# Reading a Nanobody Interface on a META Domain-Containing Protein

The target is a META domain-containing protein from *Rhodovastum atsumiense*, and the binder is a nanobody.

Target sequence: MGDKLSQDEFSLLRDGLENHRWLLVSYGGHPVLDGTRITAAFRDGRVSGTAGCNSYSASYERSARELDIGPAISTRIYCTGPEGVMTQERDYLGLLESAARYRVGGDRLTIADATGYSILEYRQSIDL

Starting binder, numbered sequentially from its first residue rather than by an antibody scheme: EVQLVESGGGLVQAGGSLRLSCVASGIGANLYYAAWYRQPPGNERDWVATIGRDTTTYADSVKGRFTVSRDNAKNTLYLQMNSLEPEDTATYYCYDMDDGIWGQGTLVTVSS

Here is the predicted structure of the unmutated complex.
């Protein structure tokens, strides 16, 4: 049986993930700290953005609903504030590296780990 | 690529005022989500203020004395610094919170 809906879904998912800036809403169920901003953009096999204080990048590969993100590299500035920003940055990058699945629906991106637990939630940046 | 250039630093006496500017340039440049940081000599980068589309937040040490503002038509971020104290002496950096880009900084020296 041909899967026309699957092809349309793959096309939509491919377009939906890549070529957008995603703004982090939660990581491990925690809201993003006030006064900070964490972003991700997926393009040409690299995810990149800011983790609050530092910029970062990592390789990624995706297939259907699977997502594999390589080790993140980042700049190494230390920011003393807002309070908790460096802990948030470390925790975010760790969760990002544990990604195994993703789902794009409307303006939302959800990333889950290998057990299916939702670890990161983003919304599409309106600054497009 | 986006580039940020700060200006307006200099020597000012305690109690005085100074206005810093940060101009963003390059394809897609904007400062809708931006911050000011400062780095005192020999120290780490301290957060000063964040400005988003509809919100601003300030470090406790500068509340009531510093005001961040933005002119979107000029792609320029401002920091108005009033009631300056010697402890405000630092290199001040503009930070693009979408792309993670830092400016090169402008030095402010507050003399007693």
């Amino acid at each position: 049986m041909g899967d026309k809906l699957s092809q349309d879904e793959f096309s939509l998912l491919r377009d939906g993930l890549e070529n957008h800036r995603w703004l982090l809403v939660s990581y491990g169920g925690h809201p993003v700290l006030d006064g900070t901003r964490i972003t991700a953009a997926f393009r040409d096999g690299r995810v990149s953005g800011t983790a609050g204080c530092n910029s970062y990048s990592a390789s990624y590969e995706r297939s259907a609903r699977e997502l594999d993100i390589g080790p993140a590299i980042s700049t190494r500035i230390y920011c003393t504030g807002p309070e908790g920003v460096m802990t948030q940055e470390r925790d975010y990058l760790g969760l990002l590296e544990s990604a195994a699945r993703y789902r794009v629906g409307g303006d939302r991106l959800t990333i889950a780990d290998a057990t299916g637990y939702s670890i990161l939630e983003y919304r599409q940046s309106i600054d497009l | 690529e986006v580039q940020l250039v700060e200006s307006g630093g200099g020597l000012v006496q305690a109690g005085g005022s100074l206005r810093l500017s940060c101009v963003a340039s390059g394809i897609g440049a904007n400062l809708y989500y931006a911050a000011w940081y400062r780095q005192p000599p020999g120290n780490e980068r301290d957060w000063v203020a964040t400005i988003g589309r509809d919100t601003t937040t300030y470090a406790d040490s500068v509340k009531g004395r510093f005001t961040v503002s933005r002119d979107n038509a000029k792609n320029t971020l401002y920091l108005q610094m009033n009631s300056l104290e010697p402890e405000d002496t630092a290199t001040y950096y503009c930070y693009d919170m979408d792309d993670g880009i830092w400016g090169q900084g402008t030095l402010v020296t507050v003399s007693s």

The structures here are computed models, and the effects on binding are estimates drawn from them; none has been tested by experiment.

## CDR1 at R37 and CDR3 at the G52–C53 backbone

Is binding to the target diminished in the Y33T variant?

Yes, it is predicted to be diminished. Y33 sits in CDR1 of the binder, where its aromatic ring lies against R37 of the target. T33 still touches R37 and adds a hydrogen bond to it, so the contact changes in kind rather than vanishing. The likely reason for the loss is size: threonine is much smaller than tyrosine and has no ring to spread over the arginine. The new hydrogen bond does not appear to make up for that. The parent sequence stays as it was, with Y33.

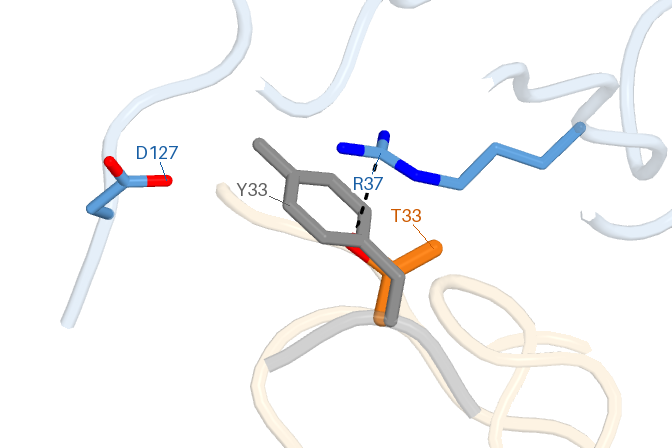
Close-up of Y33T, with the old side chain in gray, the new one in orange and the target's R37 and D127 in blue. Only one of the repeated predictions is pictured each time, with dashes for its possible hydrogen bonds; some don't hold up in repeat predictions, and the text doesn't count them.

What would you expect if Y95Q were applied to the binder and then tested against the target?

Expect much stronger binding, according to the prediction. Residue 95 is in CDR3. As tyrosine, its side chain hydrogen-bonds to T50 of the target and to the backbone of G52 and C53, and it also rests against C53. As glutamine, it keeps the hydrogen bonds to the G52 and C53 backbone but gives up the bond to T50 and the packing on C53. On paper that is a loss of contacts, so the contacts do not explain the size of the gain. They show only that glutamine, flexible and polar, can still serve this stretch of backbone without an aromatic ring. Q95 is carried into the parent sequence.

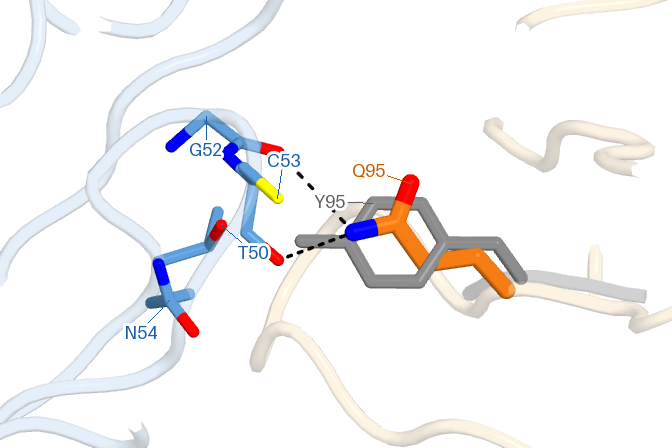
Close-up of Y95Q, showing the target's T50, G52, C53 and N54.

## CDR2 beside G35

I wonder if you could help me understand the effect of T57I on how well the binder recognises the target.

Recognition is predicted to improve, by a plain margin. Position 57 is in CDR2, at the edge of the interface, and it makes only slight contact with G35 of the target both before and after the substitution. Isoleucine is larger and more hydrophobic than threonine, which may suit a place beside a glycine, but so light a contact is thin evidence. The other recorded change is in CDR3, where the backbone of M97 gains a hydrogen bond to R37. Whether that bond contributes cannot be told from this variant. The parent sequence now carries both Q95 and I57.

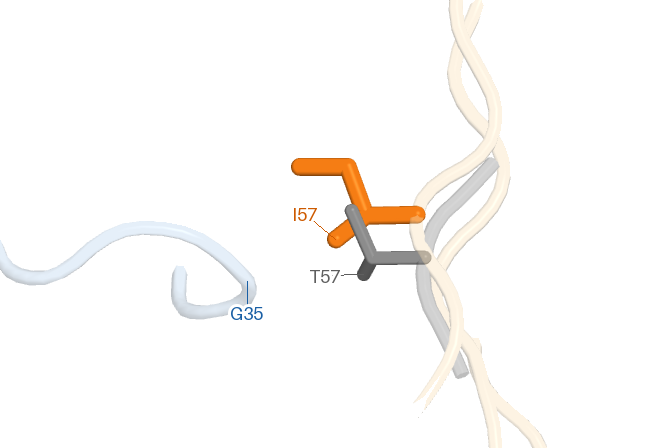
Close-up of T57I, showing the target's G35.

Is binding to the target diminished in the I57Y variant?

No, it is predicted to be undiminished, though not enhanced either. I57 has only its slight contact with G35, whereas Y57 lies firmly against both D34 and G35 of the target. The extra contact brings no predicted benefit. One plausible reading is that this edge of the interface offers little to gain from a larger aromatic side chain. With nothing to separate the two, the parent sequence keeps I57.

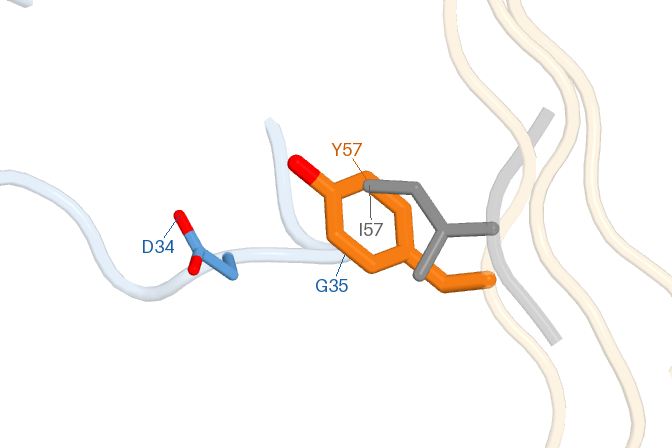
Close-up of I57Y, showing the target's D34 and G35.

## CDR3 and CDR1 around R21 and R37

What would you expect if M97Q were applied to the binder and then tested against the target?

Expect roughly unchanged binding, on the model's estimate. M97, in CDR3, lies against T36 and R37 of the target, and its backbone hydrogen-bonds to R37. Q97 keeps that backbone bond and the packing on R37, loses the contact with T36, and gains a side-chain hydrogen bond to the backbone of G35. A hydrophobic contact is exchanged for a polar one, and the two probably come close to cancelling. M97 remains in the parent sequence.

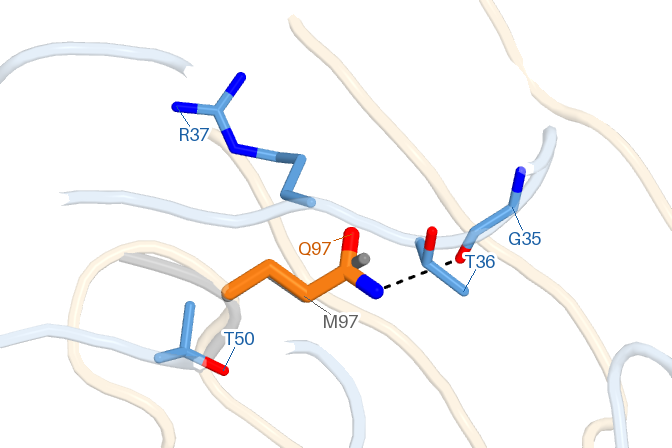
Close-up of M97Q, showing the target's G35, T36, R37 and T50.

I wonder if you could help me understand the effect of Y33F on how well the binder recognises the target.

Recognition is predicted to suffer. This returns to CDR1 with the most conservative question one can ask of Y33: what happens if only the hydroxyl group goes? F33 keeps the aromatic ring and still lies against R37, so the listed contact is the same before and after. The result suggests that the ring alone is not enough and that the polar hydroxyl matters, but the contacts do not show how. Y33 stays in the parent sequence.

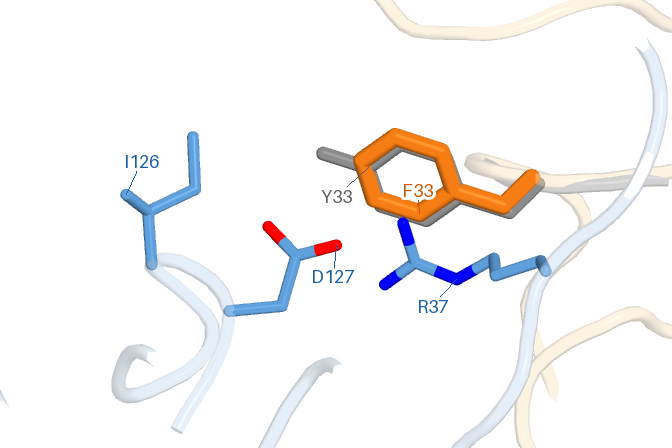
Close-up of Y33F, showing the target's R37, I126 and D127.

Is binding to the target diminished in the D99N variant?

Yes, a plain reduction is predicted. D99 is in CDR3, where its negative charge forms a salt bridge with the positively charged R21 of the target. N99 is nearly the same size but neutral, so a hydrogen bond to R21 takes the place of the salt bridge. The backbone hydrogen bond from M97 to R37 disappears as well. Either change could weaken the interface, but this variant cannot say which matters, or whether the cause lies elsewhere. The parent sequence retains D99.

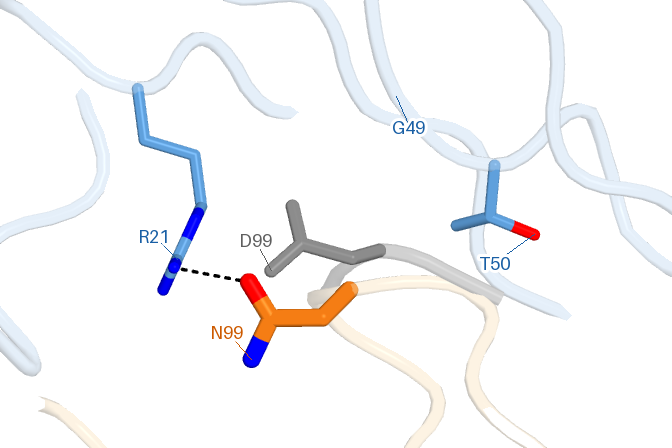
Close-up of D99N, showing the target's R21, G49 and T50.

## CDR2 near D127, and CDR1 again

What would you expect if R53T were applied to the binder and then tested against the target?

Expect weaker binding, by the prediction. R53 is in CDR2. In the parent sequence it only grazes D127 and L128 of the target, and T53 has no steady contact with the target at all. The substitution removes a positive charge from the neighbourhood of the acidic D127, which is a reasonable explanation even though the contact was light. M97 also loses its backbone hydrogen bond to R37. R53 is kept.

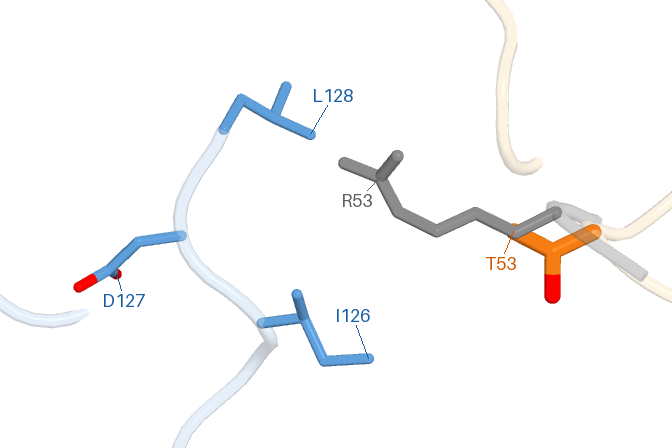
Close-up of R53T, showing the target's I126, D127 and L128.

I wonder if you could help me understand the effect of Y33D on how well the binder recognises the target.

Recognition is predicted to suffer badly. By contacts alone, the variant looks attractive: D33 still touches R37 and now forms a salt bridge with it, while I57 settles more firmly against D34 and G35. Yet the estimate falls a long way. Aspartate is small and has neither the ring nor the hydroxyl of tyrosine, and that loss probably outweighs the added charge pairing. The contacts do not account for the full size of the drop. Y33 again stays in place.

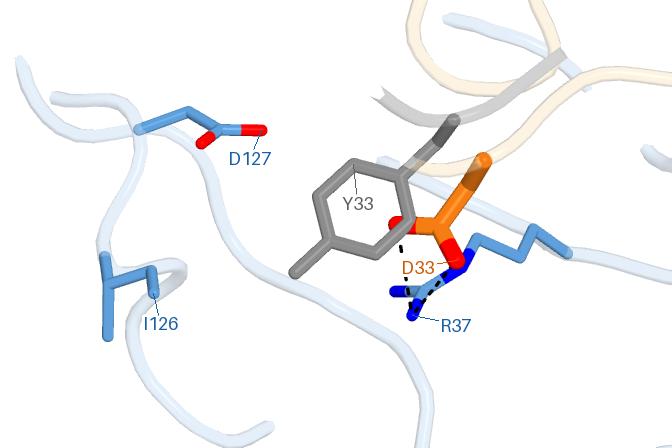
Close-up of Y33D, showing the target's R37, I126 and D127.

## CDR3 at the G52–C53 backbone, with CDR2 alongside

Is binding to the target diminished in the Q95T variant?

Yes, and the predicted loss is large. In the parent sequence, the side chain of Q95 hydrogen-bonds to the backbone of G52 and C53. T95 is polar too, but it is shorter and makes no steady contact with the target. Two neighbours change with it: M97 loses its backbone bond to R37, and W102 no longer rests against C53. The simplest inference is that threonine is too short to do glutamine's work. Q95 stays.

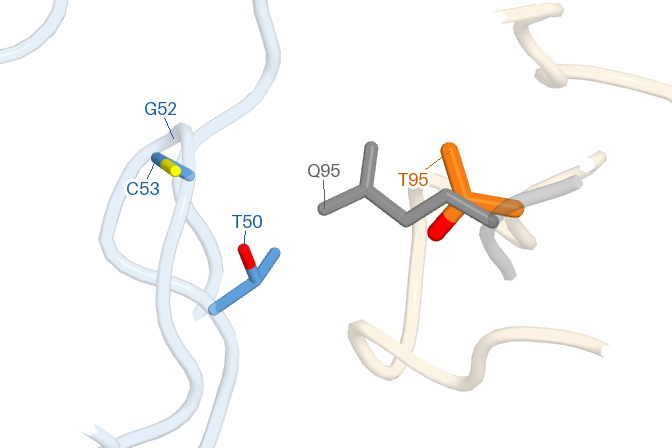
Close-up of Q95T, showing the target's T50, G52 and C53.

What would you expect if Q95W were applied to the binder and then tested against the target?

Expect far weaker binding, as modelled. W95 has plenty of contact, lying against T50, G52 and C53, but it loses the side-chain hydrogen bonds to the G52 and C53 backbone. The surroundings shift too. The backbones of M97 and G100 gain bonds to T50 and S55, while M97 loses its bond to R37, D98 its backbone bond to T39, and W102 its bond to the backbone of C53. A bulky, mostly hydrophobic side chain seems a poor substitute for a polar one here. The parent sequence is unchanged.

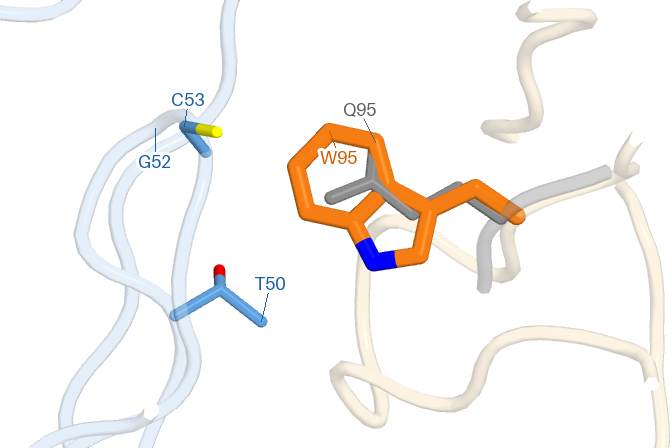
Close-up of Q95W, showing the target's T50, G52 and C53.

I wonder if you could help me understand the effect of R53W on how well the binder recognises the target.

Recognition is predicted to be much poorer. In CDR2, R53 makes light contact with D127 and L128; W53 keeps only a light touch on D127. The M97 backbone bond to R37 is lost as well. Tryptophan is large but uncharged, so it cannot offer D127 the opposite charge that arginine does, which is the likeliest reason for the fall. R53 remains in the parent sequence.

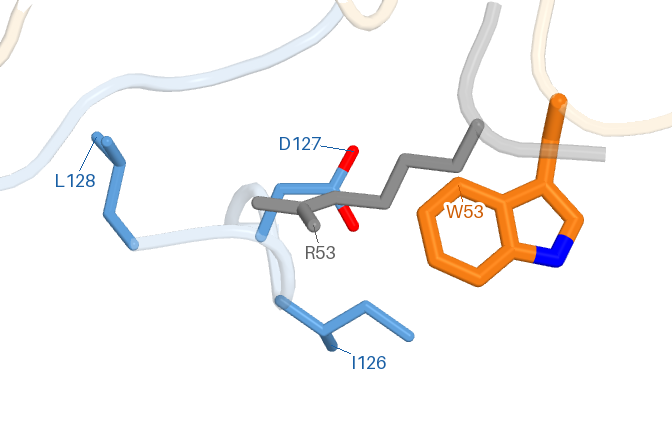
Close-up of R53W, showing the target's I126, D127 and L128.

Is binding to the target diminished in the Q95N variant?

Yes, it is predicted to be plainly diminished. Asparagine carries the same amide group as glutamine on a side chain one carbon shorter. Where Q95 hydrogen-bonds to the backbone of G52 and C53, N95 makes only slight contact with G52. The chemistry is matched and the length is not, so reach is the probable difference. Q95 holds its place.

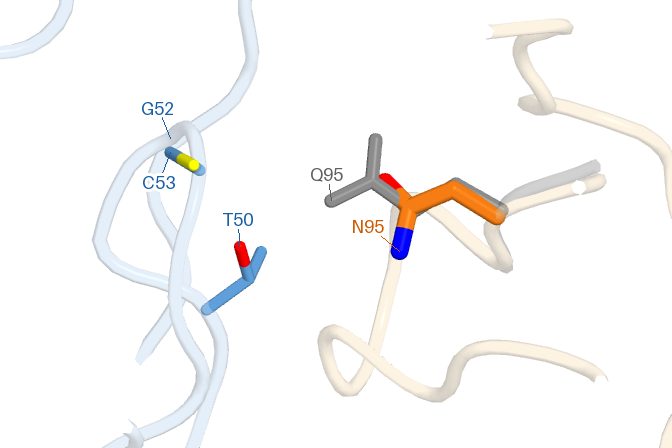
Close-up of Q95N, showing the target's T50, G52 and C53.

## The acidic pair in CDR3, near R21 and R37

What would you expect if D99S were applied to the binder and then tested against the target?

Expect roughly unchanged binding, by the computed estimate. S99 gives up the salt bridge to R21 and has only faint contact with G49, T50 and S55 of the target. The M97 backbone bond to R37 goes too. Since both losses leave the estimate about level, neither seems decisive by itself, and the weaker result for D99N needs some other explanation, which the contacts do not supply. D99 is retained.

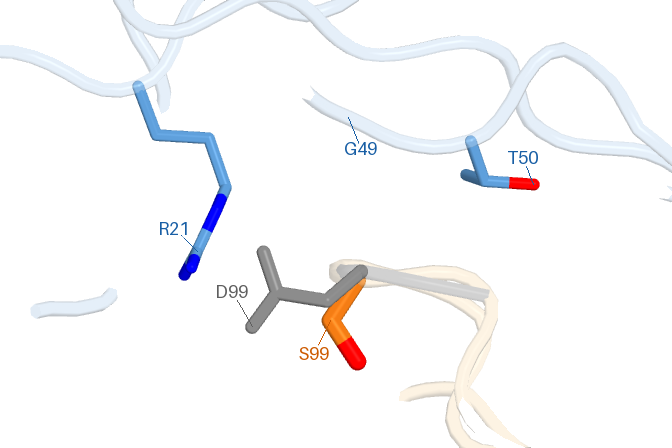
Close-up of D99S, showing the target's R21, G49 and T50.

I wonder if you could help me understand the effect of D99L on how well the binder recognises the target.

Recognition is predicted to look essentially the same. L99 is hydrophobic and cannot form the salt bridge to R21; it brushes R21, G49, T50 and S55 instead. The M97 backbone bond to R37 is again missing. A tolerated leucine suggests that this position does not depend strongly on charge or polarity. The parent sequence keeps D99.

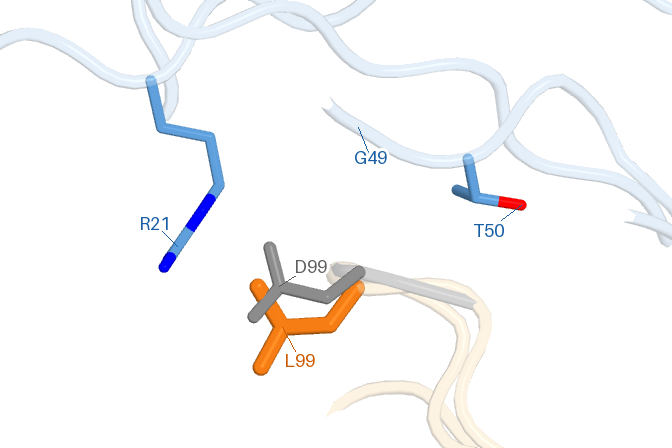
Close-up of D99L, showing the target's R21, G49 and T50.

Is binding to the target diminished in the D98T variant?

Yes, the prediction is for weaker binding. D98, next door in CDR3, does more than D99: it forms salt bridges with both R21 and R37, lies against R21, and hydrogen-bonds to T39 through its backbone. T98 keeps the packing on R21 and the backbone bond to T39 but loses both salt bridges. M97 also loses its bond to R37. Losing a negative charge that faces two arginines is the likely cause. D98 stays.

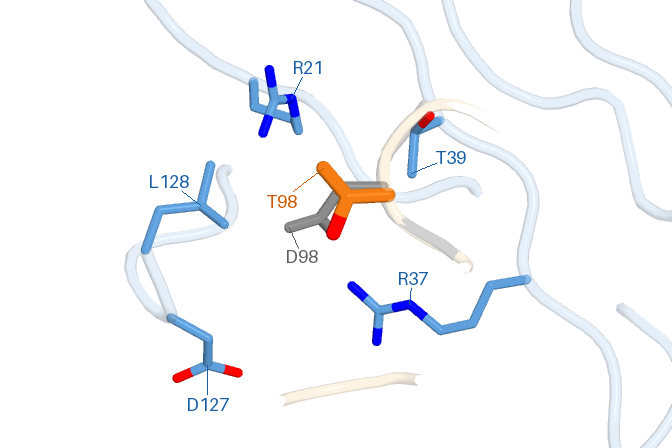
Close-up of D98T, showing the target's R21, R37, T39, D127 and L128.

What would you expect if D98Q were applied to the binder and then tested against the target?

Expect much weaker binding, in the model's estimate. Q98 still lies against R21, and its backbone now bonds to R21 as well as T39, but both salt bridges are gone, as is the M97 bond to R37. Glutamine is polar but neutral, so the missing charge is again the natural inference. Why it should fare worse than threonine is not clear from the contacts. D98 remains.

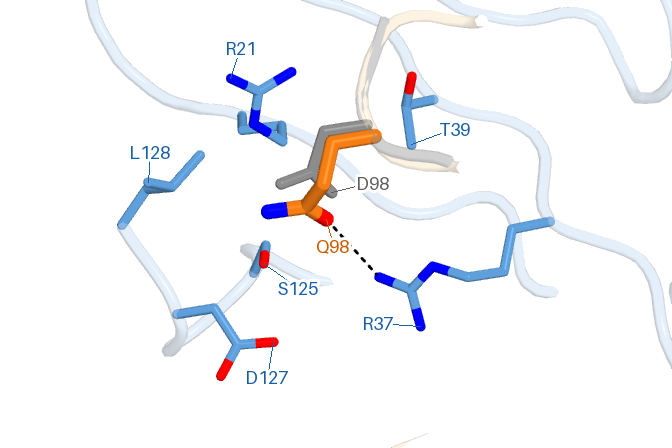
Close-up of D98Q, showing the target's R21, R37, T39, S125, D127 and L128.

## The whole interface

The best design overall is the T57I/Y95Q variant of the starting binder. It is predicted to bind far more strongly than the start, and its modelled interface is a confident one.

Final binder sequence: EVQLVESGGGLVQAGGSLRLSCVASGIGANLYYAAWYRQPPGNERDWVATIGRDTTIYADSVKGRFTVSRDNAKNTLYLQMNSLEPEDTATYYCQDMDDGIWGQGTLVTVSS

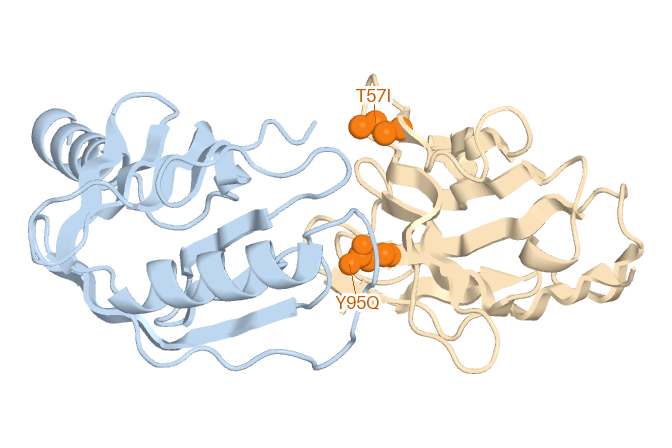
The whole final complex, with the target in pale blue, the binder in pale orange, and the side chains that differ from the start as orange spheres.

What, then, does this target want from a binder? The predictions favor a side chain at position 95 that is polar and long enough to hydrogen-bond to the backbone of G52 and C53. Glutamine does this best of those tried; asparagine and threonine fall short, tryptophan loses the bonds, and tyrosine makes them yet is still estimated to be much weaker.

At position 98 they favor a negative charge facing R21 and R37, and neutral replacements are best avoided. At position 33 they favor a whole tyrosine beside R37, with ring and hydroxyl together, over a smaller, acidic or purely hydrophobic side chain. At position 53 they favor arginine near the acidic D127, even though its contact is slight.

Other positions are more forgiving. At 57, isoleucine is preferred to threonine, and tyrosine does about as well as isoleucine. At 97, methionine and glutamine look equivalent. At 99, serine and leucine match aspartate, but asparagine is best avoided, for reasons that remain unclear.

The rest of the modelled interface comes from T50 in CDR2, against G35, and from the framework: Y37, E44, R45, D46, W47 and W102 of the binder meet the target's 77–82 loop, and W102 also reaches C53. None of these was varied, so keeping them is a cautious choice rather than a tested lesson. The broader caution is that added contacts, even a new salt bridge, do not reliably bring a better prediction here.